The target is a DUF2750 domain-containing protein from Echinimonadaceae, with the sequence: MSEYSEQQITEWGQQNEEQRFDLFLGLAVKHKQVWALSDDQGCLIVDSDGEQLLPVWPLEVFAKAASVEEWQGLEPLAISLEDWEQKWLPGMENDVIDVAVFPDLEGSSEVIAAEELAVHLKLQKKKAPIA

The starting design is a minibinder of 94 residues: QELILALKLDEITDPEELEAILLELIKIAKRVNPYIQRYAEWLYEQFRGSDDPEDFREFKRKVRKFAKRLERKIEREEEGEEREERKRRRRRRR

Predicted structure:
């Protein structure tokens, strides 16, 4: 059973970059996971103006919806929040790979350094009592 | 100008100068969006809580990276560039 209606998924996907960033933080902490796209050769990394970006989504359905056009054929990859914070973000900081948070279908997203996103997730967890 | 933020960071050799830059970055970040502002404020609070010379170098590094990212975001808005159709390119990750 899906926790979220199709209407809610649609409305969330249509929010602006700032709103989607806020949704990402809340949903990633609530569900304790982050979603990327991957295939047999590894995880999707986008090169934008000489910067390497890892796109991520708060829910599988959003990552799957993004697997179109030149990203067609990639599959959602679940990353536990623990692995995200303990392995992925530190490794991405060292490799200078930034995060594209919850891109829309046109590729618009908030872009943030791995170490900055780690701080936001830490702060978001302090608000988690509201479920 | 955008380059001015980066040049100011290259000049800092003194903790009081770094503090002044952080306060300025908070003001600038406030005009961009609240999440960028929140991170800038967090950096400032961490900086205020430390006198360790090793922390100064690490804070300078973090501030430089943050300022550079803030400059790029402002540049994109001023140039009117909406380059979200940039080529999405796949790359392996371990």
């Amino acid at each position: 059973m899906s926790e979220y209606s199709e209407q809610q998924i649609t409305e969330w996907g249509q929010q602006n970059e700032e709103q989607r960033f806020d949704l990402f933080l809340g949903l990633a902490v609530k569900h304790k996971q982050v979603w990327a796209l991957s295939d047999d050769q590894g995880c999707l990394i986008v090169d934008s103006d000489g910067e390497q970006l890892l796109p991520v989504w708060p829910l599988e359905v959003f990552a799957k919806a993004a697997s179109v056009e030149e990203w067609q054929g990639l599959e959602p990859l679940a990353i536990s929040l623990e692995d995200w914070e303990q392995k992925w973000l530190p490794g991405m900081e060292n490799d200078v790979i930034d995060v594209a948070v919850f891109p829309d279908l046109e590729g618009s997203s908030e872009v943030i350094a791995a170490e900055e996103l780690a701080v936001h997730l830490k702060l978001q967890k302090k608000k988690a009592p509201i479920a | 100008q955008e380059l001015i933020l980066a040049l100011k960071l290259d000049e800092i050799t003194d903790p009081e100068e770094l503090e002044a830059i952080l306060l300025e970055l908070i003001k600038i970040a406030k005009r961009v969006n609240p999440y960028i502002q929140r991170y800038a404020e967090w950096l400032y609070e961490q900086f205020r809580g430390s006198d360790d010379p090793e922390d100064f170098r690490e804070f300078k590094r973090k501030v430089r990276k943050f300022a550079k990212r803030l400059e790029r975001k402002i540049e994109r808005e001023e140039e009117g560039e909406e380059r979200e159709e940039r080529k999405r390119r796949r790359r392996r990750r371990r």

The site is strongly acidic. Target residues E18, D22, E51, E93, D98, E110, E115 and E116 supply carboxylates, while F21, I112, V119 and L123 offer nonpolar surface. The binder meets the site with the aromatic side chains of helix 3, the basic side chains of helix 4 and an arginine-rich tail.

Every structure and change in binding described here is computed by a model, not measured. Each round compares a mutant with the reference, the best design so far, and a mutation is carried forward only if it improves on it.

Round 1 tests E85R in the binder's tail, where the glutamate has no lasting contact with the target. Per the model, E85R probably leaves recognition of the target intact. The arginine finds no partner either, suggesting that extra positive charge does little on its own.

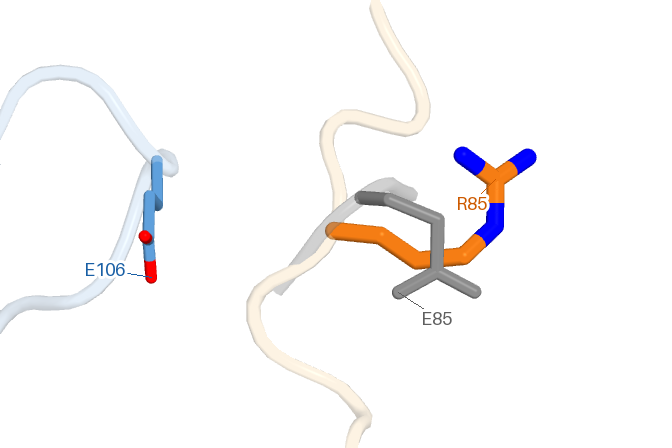
E85R and target E106, with the old side chain in gray, the new one in orange and the target in blue. Dashes in these pictures mark polar contacts in a single prediction; the discussion ignores those that don't recur across predictions.

Round 2 makes Y39E in helix 3, where the tyrosine rests against target E116 and V119. Set against the reference, the variant's predicted binding is judged far worse. The model cannot place it reliably, so its contacts are unknown. The mutation probably both removes useful ring packing and brings a negative charge up to an acidic surface.

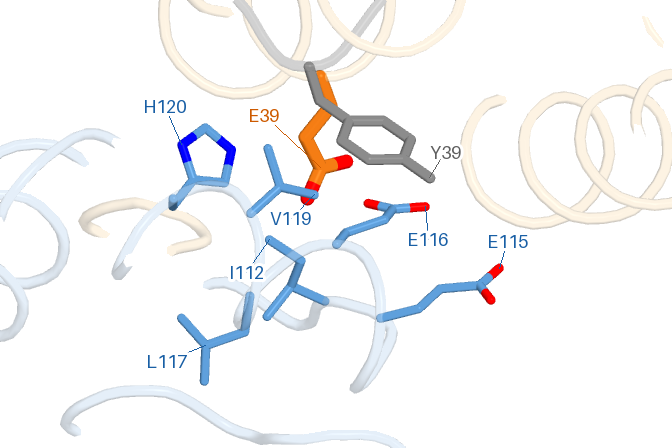
Y39E, with the variant laid onto the earlier design's pose, beside target E115, E116, V119 and H120.

Round 3 turns to helix 4 with R72K, at an arginine that forms a salt bridge with target E51. When R72K is introduced into the reference, predicted binding holds steady. Lysine keeps the bridge, so either long, basic side chain appears to serve.

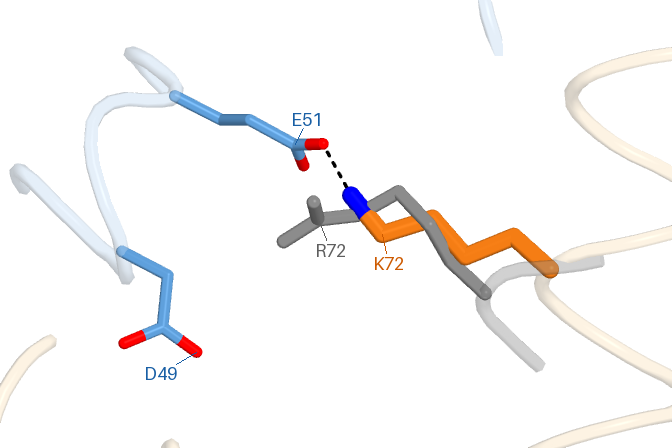
R72K with target D49 and E51.

Round 4 tries E84K, at another tail glutamate without a stable partner. Of the two, the reference and the variant, neither is predicted to be the better binder. The lysine only grazes target E106, presumably too lightly to matter.

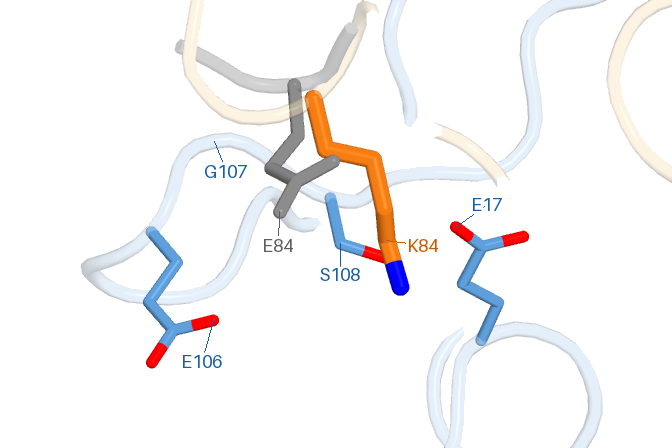
E84K with target E17, E106, G107 and S108.

Round 5 introduces I36H in helix 3, where the isoleucine just reaches target E110. For this variant, the computed affinity improves greatly. The histidine forms a hydrogen bond with target E116. Elsewhere, binder Y39 gains a hydrogen bond to target E115, and binder K62 and K65 form salt bridges with target E115 and E93, respectively. A hydrogen-bond donor probably suits these carboxylates better than a hydrocarbon does. The I36H design becomes the reference.

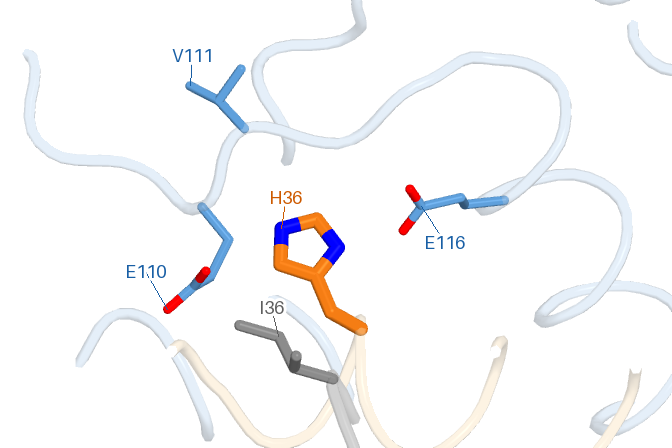
I36H with target E110, V111 and E116.

Round 6 tests R69V in helix 4. Here the arginine pairs with target E93 and lies against A113. With R69V, the binder is predicted to end up binding worse. Valine merely brushes target E116, while binder Y39 loses its bond to target E115 and binder R76 loses its hold on target D49. A short, neutral side chain seems unable to replace the arginine's reach and charge.

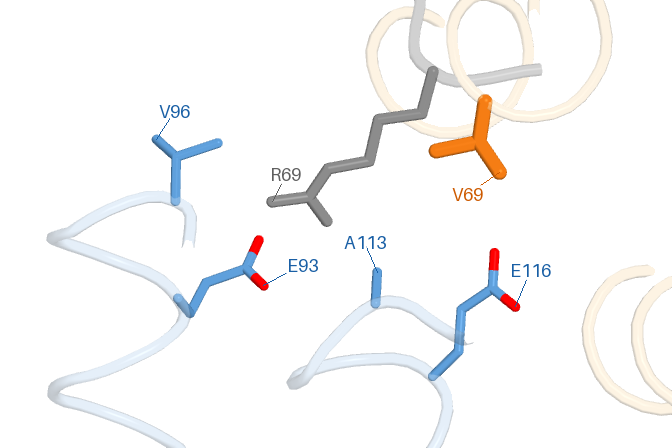
R69V with target E93, V96, A113 and E116.

Round 7 makes Y35P near the start of helix 3. The tyrosine contacts target E18, F21, E110 and H120, with hydrogen bonds involving backbone atoms to E18 and H120. Per the model, Y35P probably enhances recognition of the target. Proline retains the packing against target E18 and F21, binder N33 settles against E18 too, and binder H36 switches its hydrogen bond from target E116 to E110. Binder R38 and Y39 give up contacts with target H120 and E115, respectively. Proline is well tolerated in a helix's first turn, and its small ring may let its neighbors sit more favorably. The reference now carries I36H/Y35P.

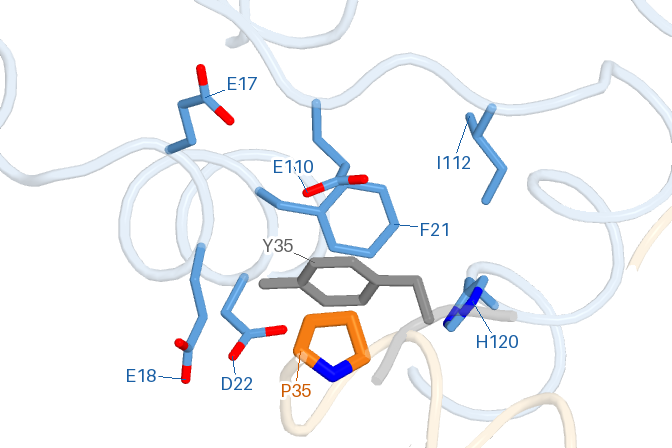
Y35P with target E18, F21, E110 and H120 among the surrounding residues.

Round 8 tries R72L. In this reference, the arginine lies along target E51, forms a salt bridge with it and donates a hydrogen bond to the backbone of target D49. The variant's modelled binding is judged far worse than the reference's. Leucine keeps only a faint contact with E51. Since lysine is tolerated in round 3, the position probably needs a positive charge more than arginine in particular.

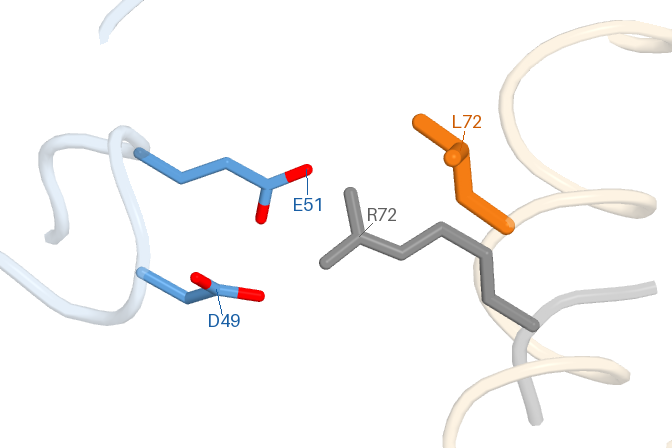
R72L with target D49 and E51.

Round 9 repeats R69V on the I36H/Y35P reference, where the arginine pairs with target D98 and rests on I112. When valine is introduced, predicted binding declines sharply. It only skims target A113 and E116. In both backgrounds the mutation removes a salt bridge, which is the likely cost even though the acidic partner differs.

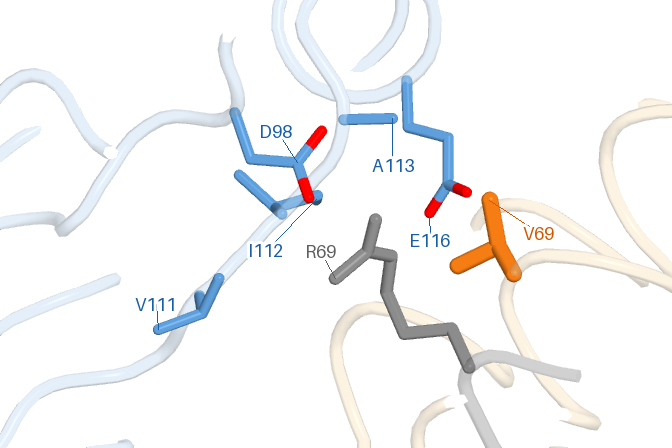
R69V with target D98, I112, A113 and E116.

Round 10 tests P34R at the start of helix 3, where the proline sits against target E18. Between reference and variant, the model favors neither. Arginine keeps that packing and adds a backbone hydrogen bond to E18, but binder H36 loses its bond to target E110. The gain and loss may cancel.

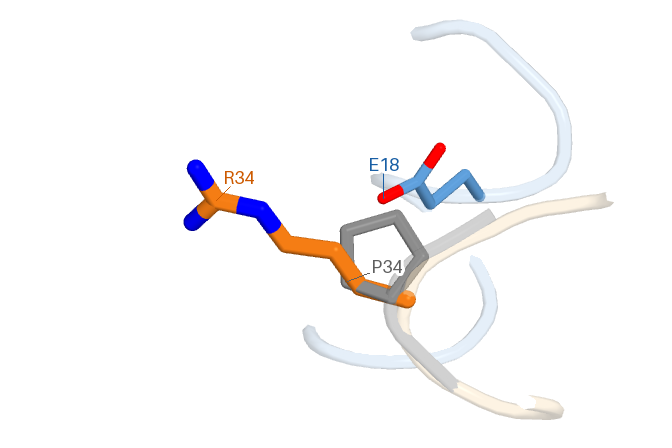
P34R with target E18.

Round 11 makes K73R in helix 4. The lysine bridges target E17 and E110 and also lies against the latter. For this variant, the predicted affinity declines. Arginine retains only the salt bridge to E110, and binder H36 no longer packs against that glutamate. The charge is unchanged, so lysine's shape probably fits better between the carboxylates.

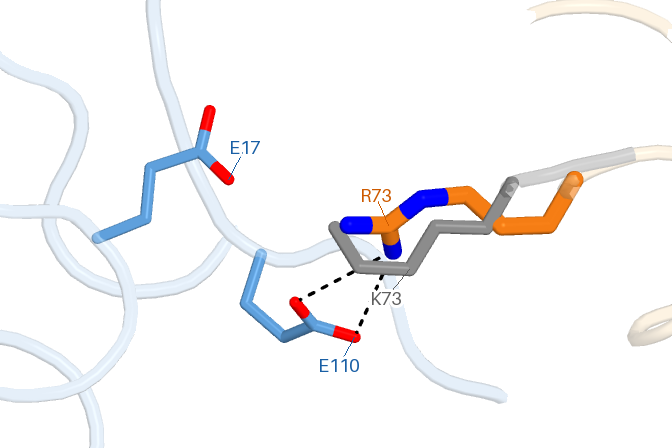
K73R with target E17 and E110.

Round 12 introduces K62H in helix 4, at a lysine that now scarcely reaches target E115. With K62H, the binder is expected to bind far worse. Histidine makes a glancing contact with target E93. Binder R61 loses its salt bridge to target E115 and binder N33 its packing on target E18, although other contacts form and a repulsion between binder E58 and target E115 eases. Losing positive charge beside these acids may matter, but the direct contacts do not explain so large a drop.

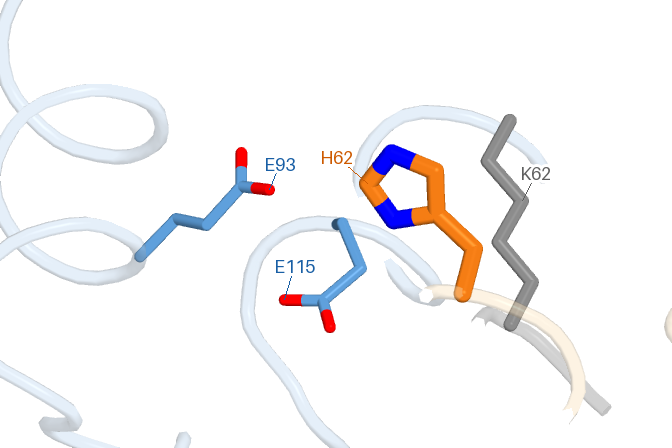
K62H with target E93 and E115.

Round 13 tries K65R, one helical turn along, where the lysine forms salt bridges with target E93 and E115. Per the model, K65R probably impairs recognition of the target. Arginine keeps E93 but lets go of E115. Despite some new contacts elsewhere, binder H36, R69 and K73 lose interactions with target E110, I112 and E17, respectively. The larger charged group may fit this spot poorly and unsettle its neighbors.

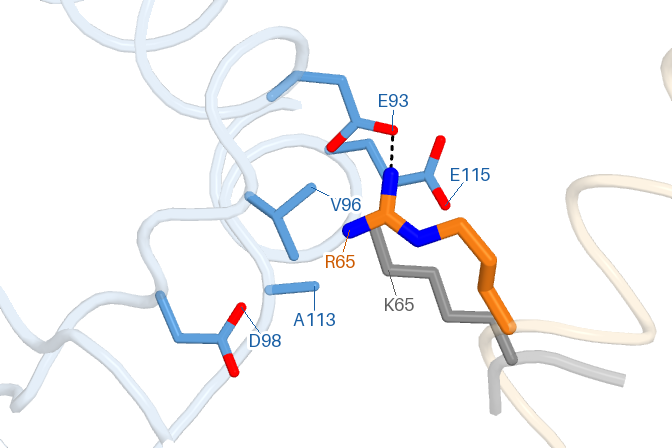
K65R with target E93, D98, A113 and E115.

Round 14 tests E75R, at a helix 4 glutamate that makes no consistent contact with the target. The variant's predicted binding is judged equivalent to the reference's. The binder shifts on the target, but the arginine also goes unpaired, which may be why the charge reversal brings no benefit.

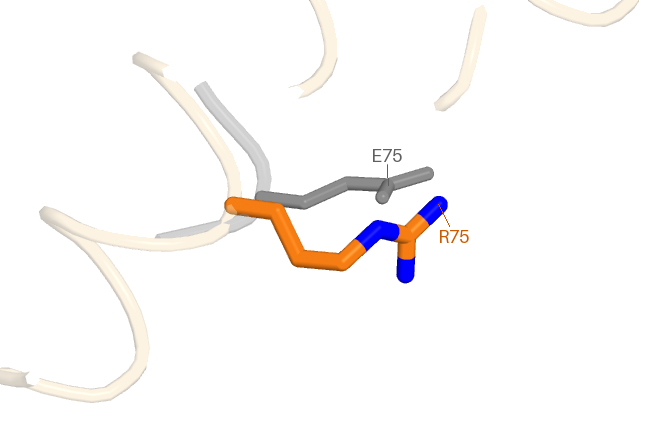
E75R, with no target residue close enough to be drawn.

Round 15 makes K87R in the tail, where the lysine lightly touches target D47. When K87R enters the reference, computed binding declines. Arginine brushes target E70 instead, which hardly accounts for the result. The cause may be indirect, since binder H36 and R69 lose their packing against target E110 and I112, though contacts with target H120 and E116 appear.

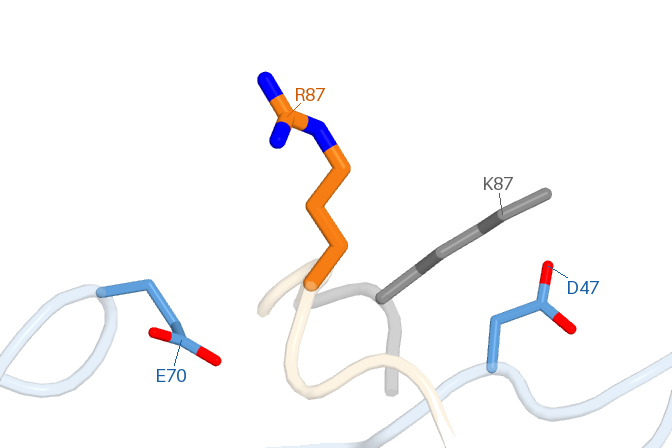
K87R with target D47 and E70.

Round 16 tries R92H, near the tip of the tail, at an arginine with no settled partner in the reference. Of the two designs, neither is the better predicted binder. Histidine only skims target Q41, G42 and C43, so this position seems to contribute little with either side chain.

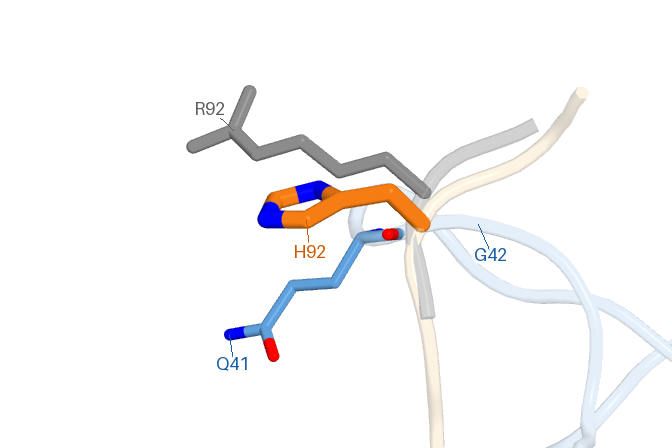
R92H with target Q41 and G42.

Round 17 returns with K65H to the lysine that bridges target E93 and E115. For this variant, the modelled affinity holds steady. Histidine forms hydrogen bonds with target D98 and E115 and rests against A113, while binder H36 regains its bond to target E116. Lysine and histidine both engage E115 and arginine does not, suggesting that this contact matters more than formal charge.

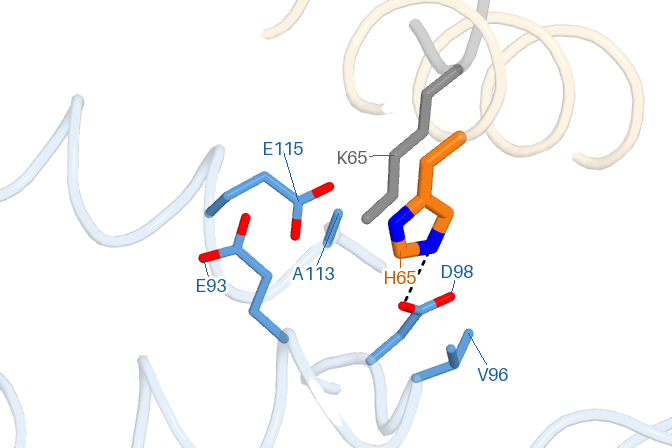
K65H with target E93, D98, A113 and E115.

Round 18 introduces R89H in the tail, where the arginine is in marginal contact with target V46. With R89H, the binder is predicted to bind about as well as before. Histidine packs against target L44 and L74, but binder R88 comes away from target W71, plausibly an even trade.

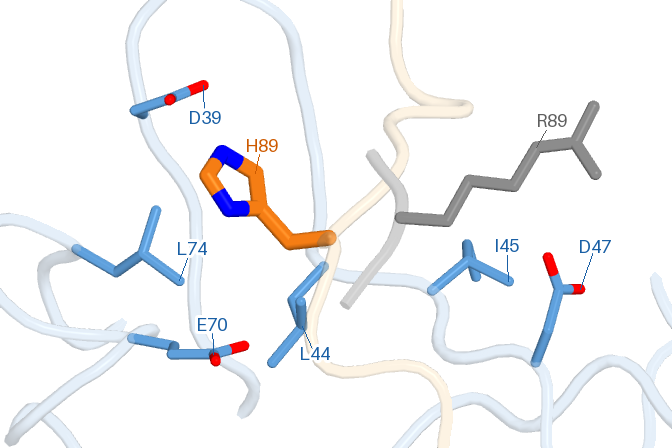
R89H with target L44, I45, E70 and L74 among the surrounding residues.

Round 19 tests R76Y in helix 4, where the arginine lies against target D49 and forms a salt bridge with it. Per the model, R76Y probably impairs recognition of the target severely. Tyrosine still touches D49 and offers it a hydrogen bond, but the binder moves, and its N33, R69 and R88 lose their packing against target E18, I112 and W71, respectively. A neutral hydrogen bond appears to be a poor substitute for this ion pair.

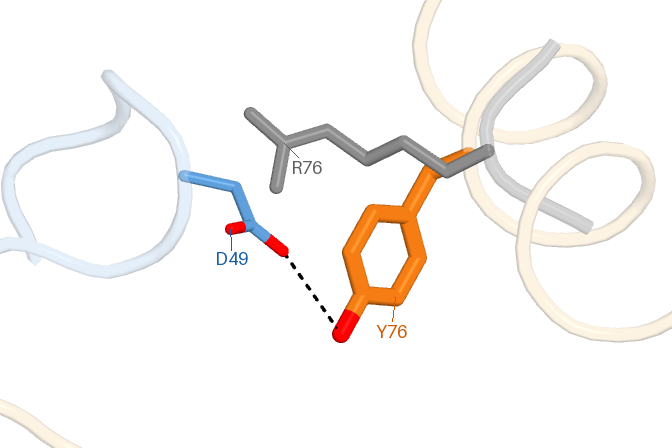
R76Y beside target D49, with the old binder laid onto the new pose.

The best design overall is I36H/Y35P, which has a confidently modelled interface and is predicted to bind far better than the start. Its sequence is: QELILALKLDEITDPEELEAILLELIKIAKRVNPPHQRYAEWLYEQFRGSDDPEDFREFKRKVRKFAKRLERKIEREEEGEEREERKRRRRRRR

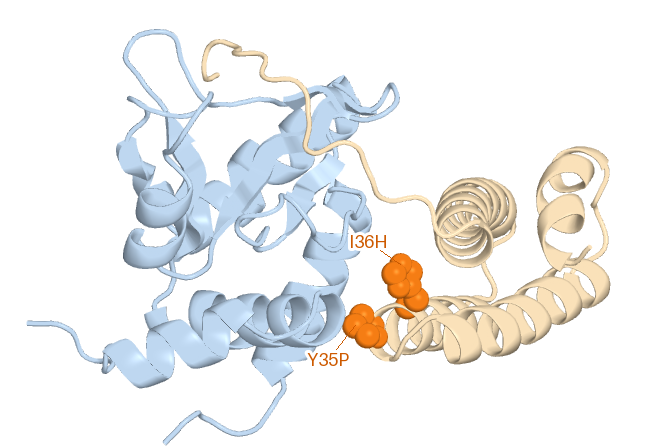
The whole final complex, with the target in pale blue, the binder in pale orange and the side chains of I36H/Y35P as orange spheres.

Against this target, the predictions favor a binder that places suitable side chains at particular carboxylates. On helix 3, they favor a compact proline at position 35 against target E18 and F21, and a hydrogen-bonding histidine at 36 within reach of target E110 or E116. Binder Y39 and W42 cover the nonpolar patch around target V119 and L123. Glutamate at 39 is strongly disfavored, while W42 remains untested.

On helix 4, the predictions favor a row of long, basic side chains: binder R69 for target D98, R72 for target E51, K73 for target E17 and E110, and R76 for target D49. Lysine also serves at 72, at least in the starting design. Near target E93 and E115, alongside binder R61, lysine is preferred to histidine at 62, and either suits 65.

The changes to avoid are those that replace the arginines at 69, 72 or 76 with neutral side chains. Even a swap of lysine for arginine lowers predicted binding at 65, 73 and 87. Positive charge added where it finds no firm partner, as at 75, 84 and 85, brings no predicted gain, so the placement of a charge appears to count for more than the binder's total.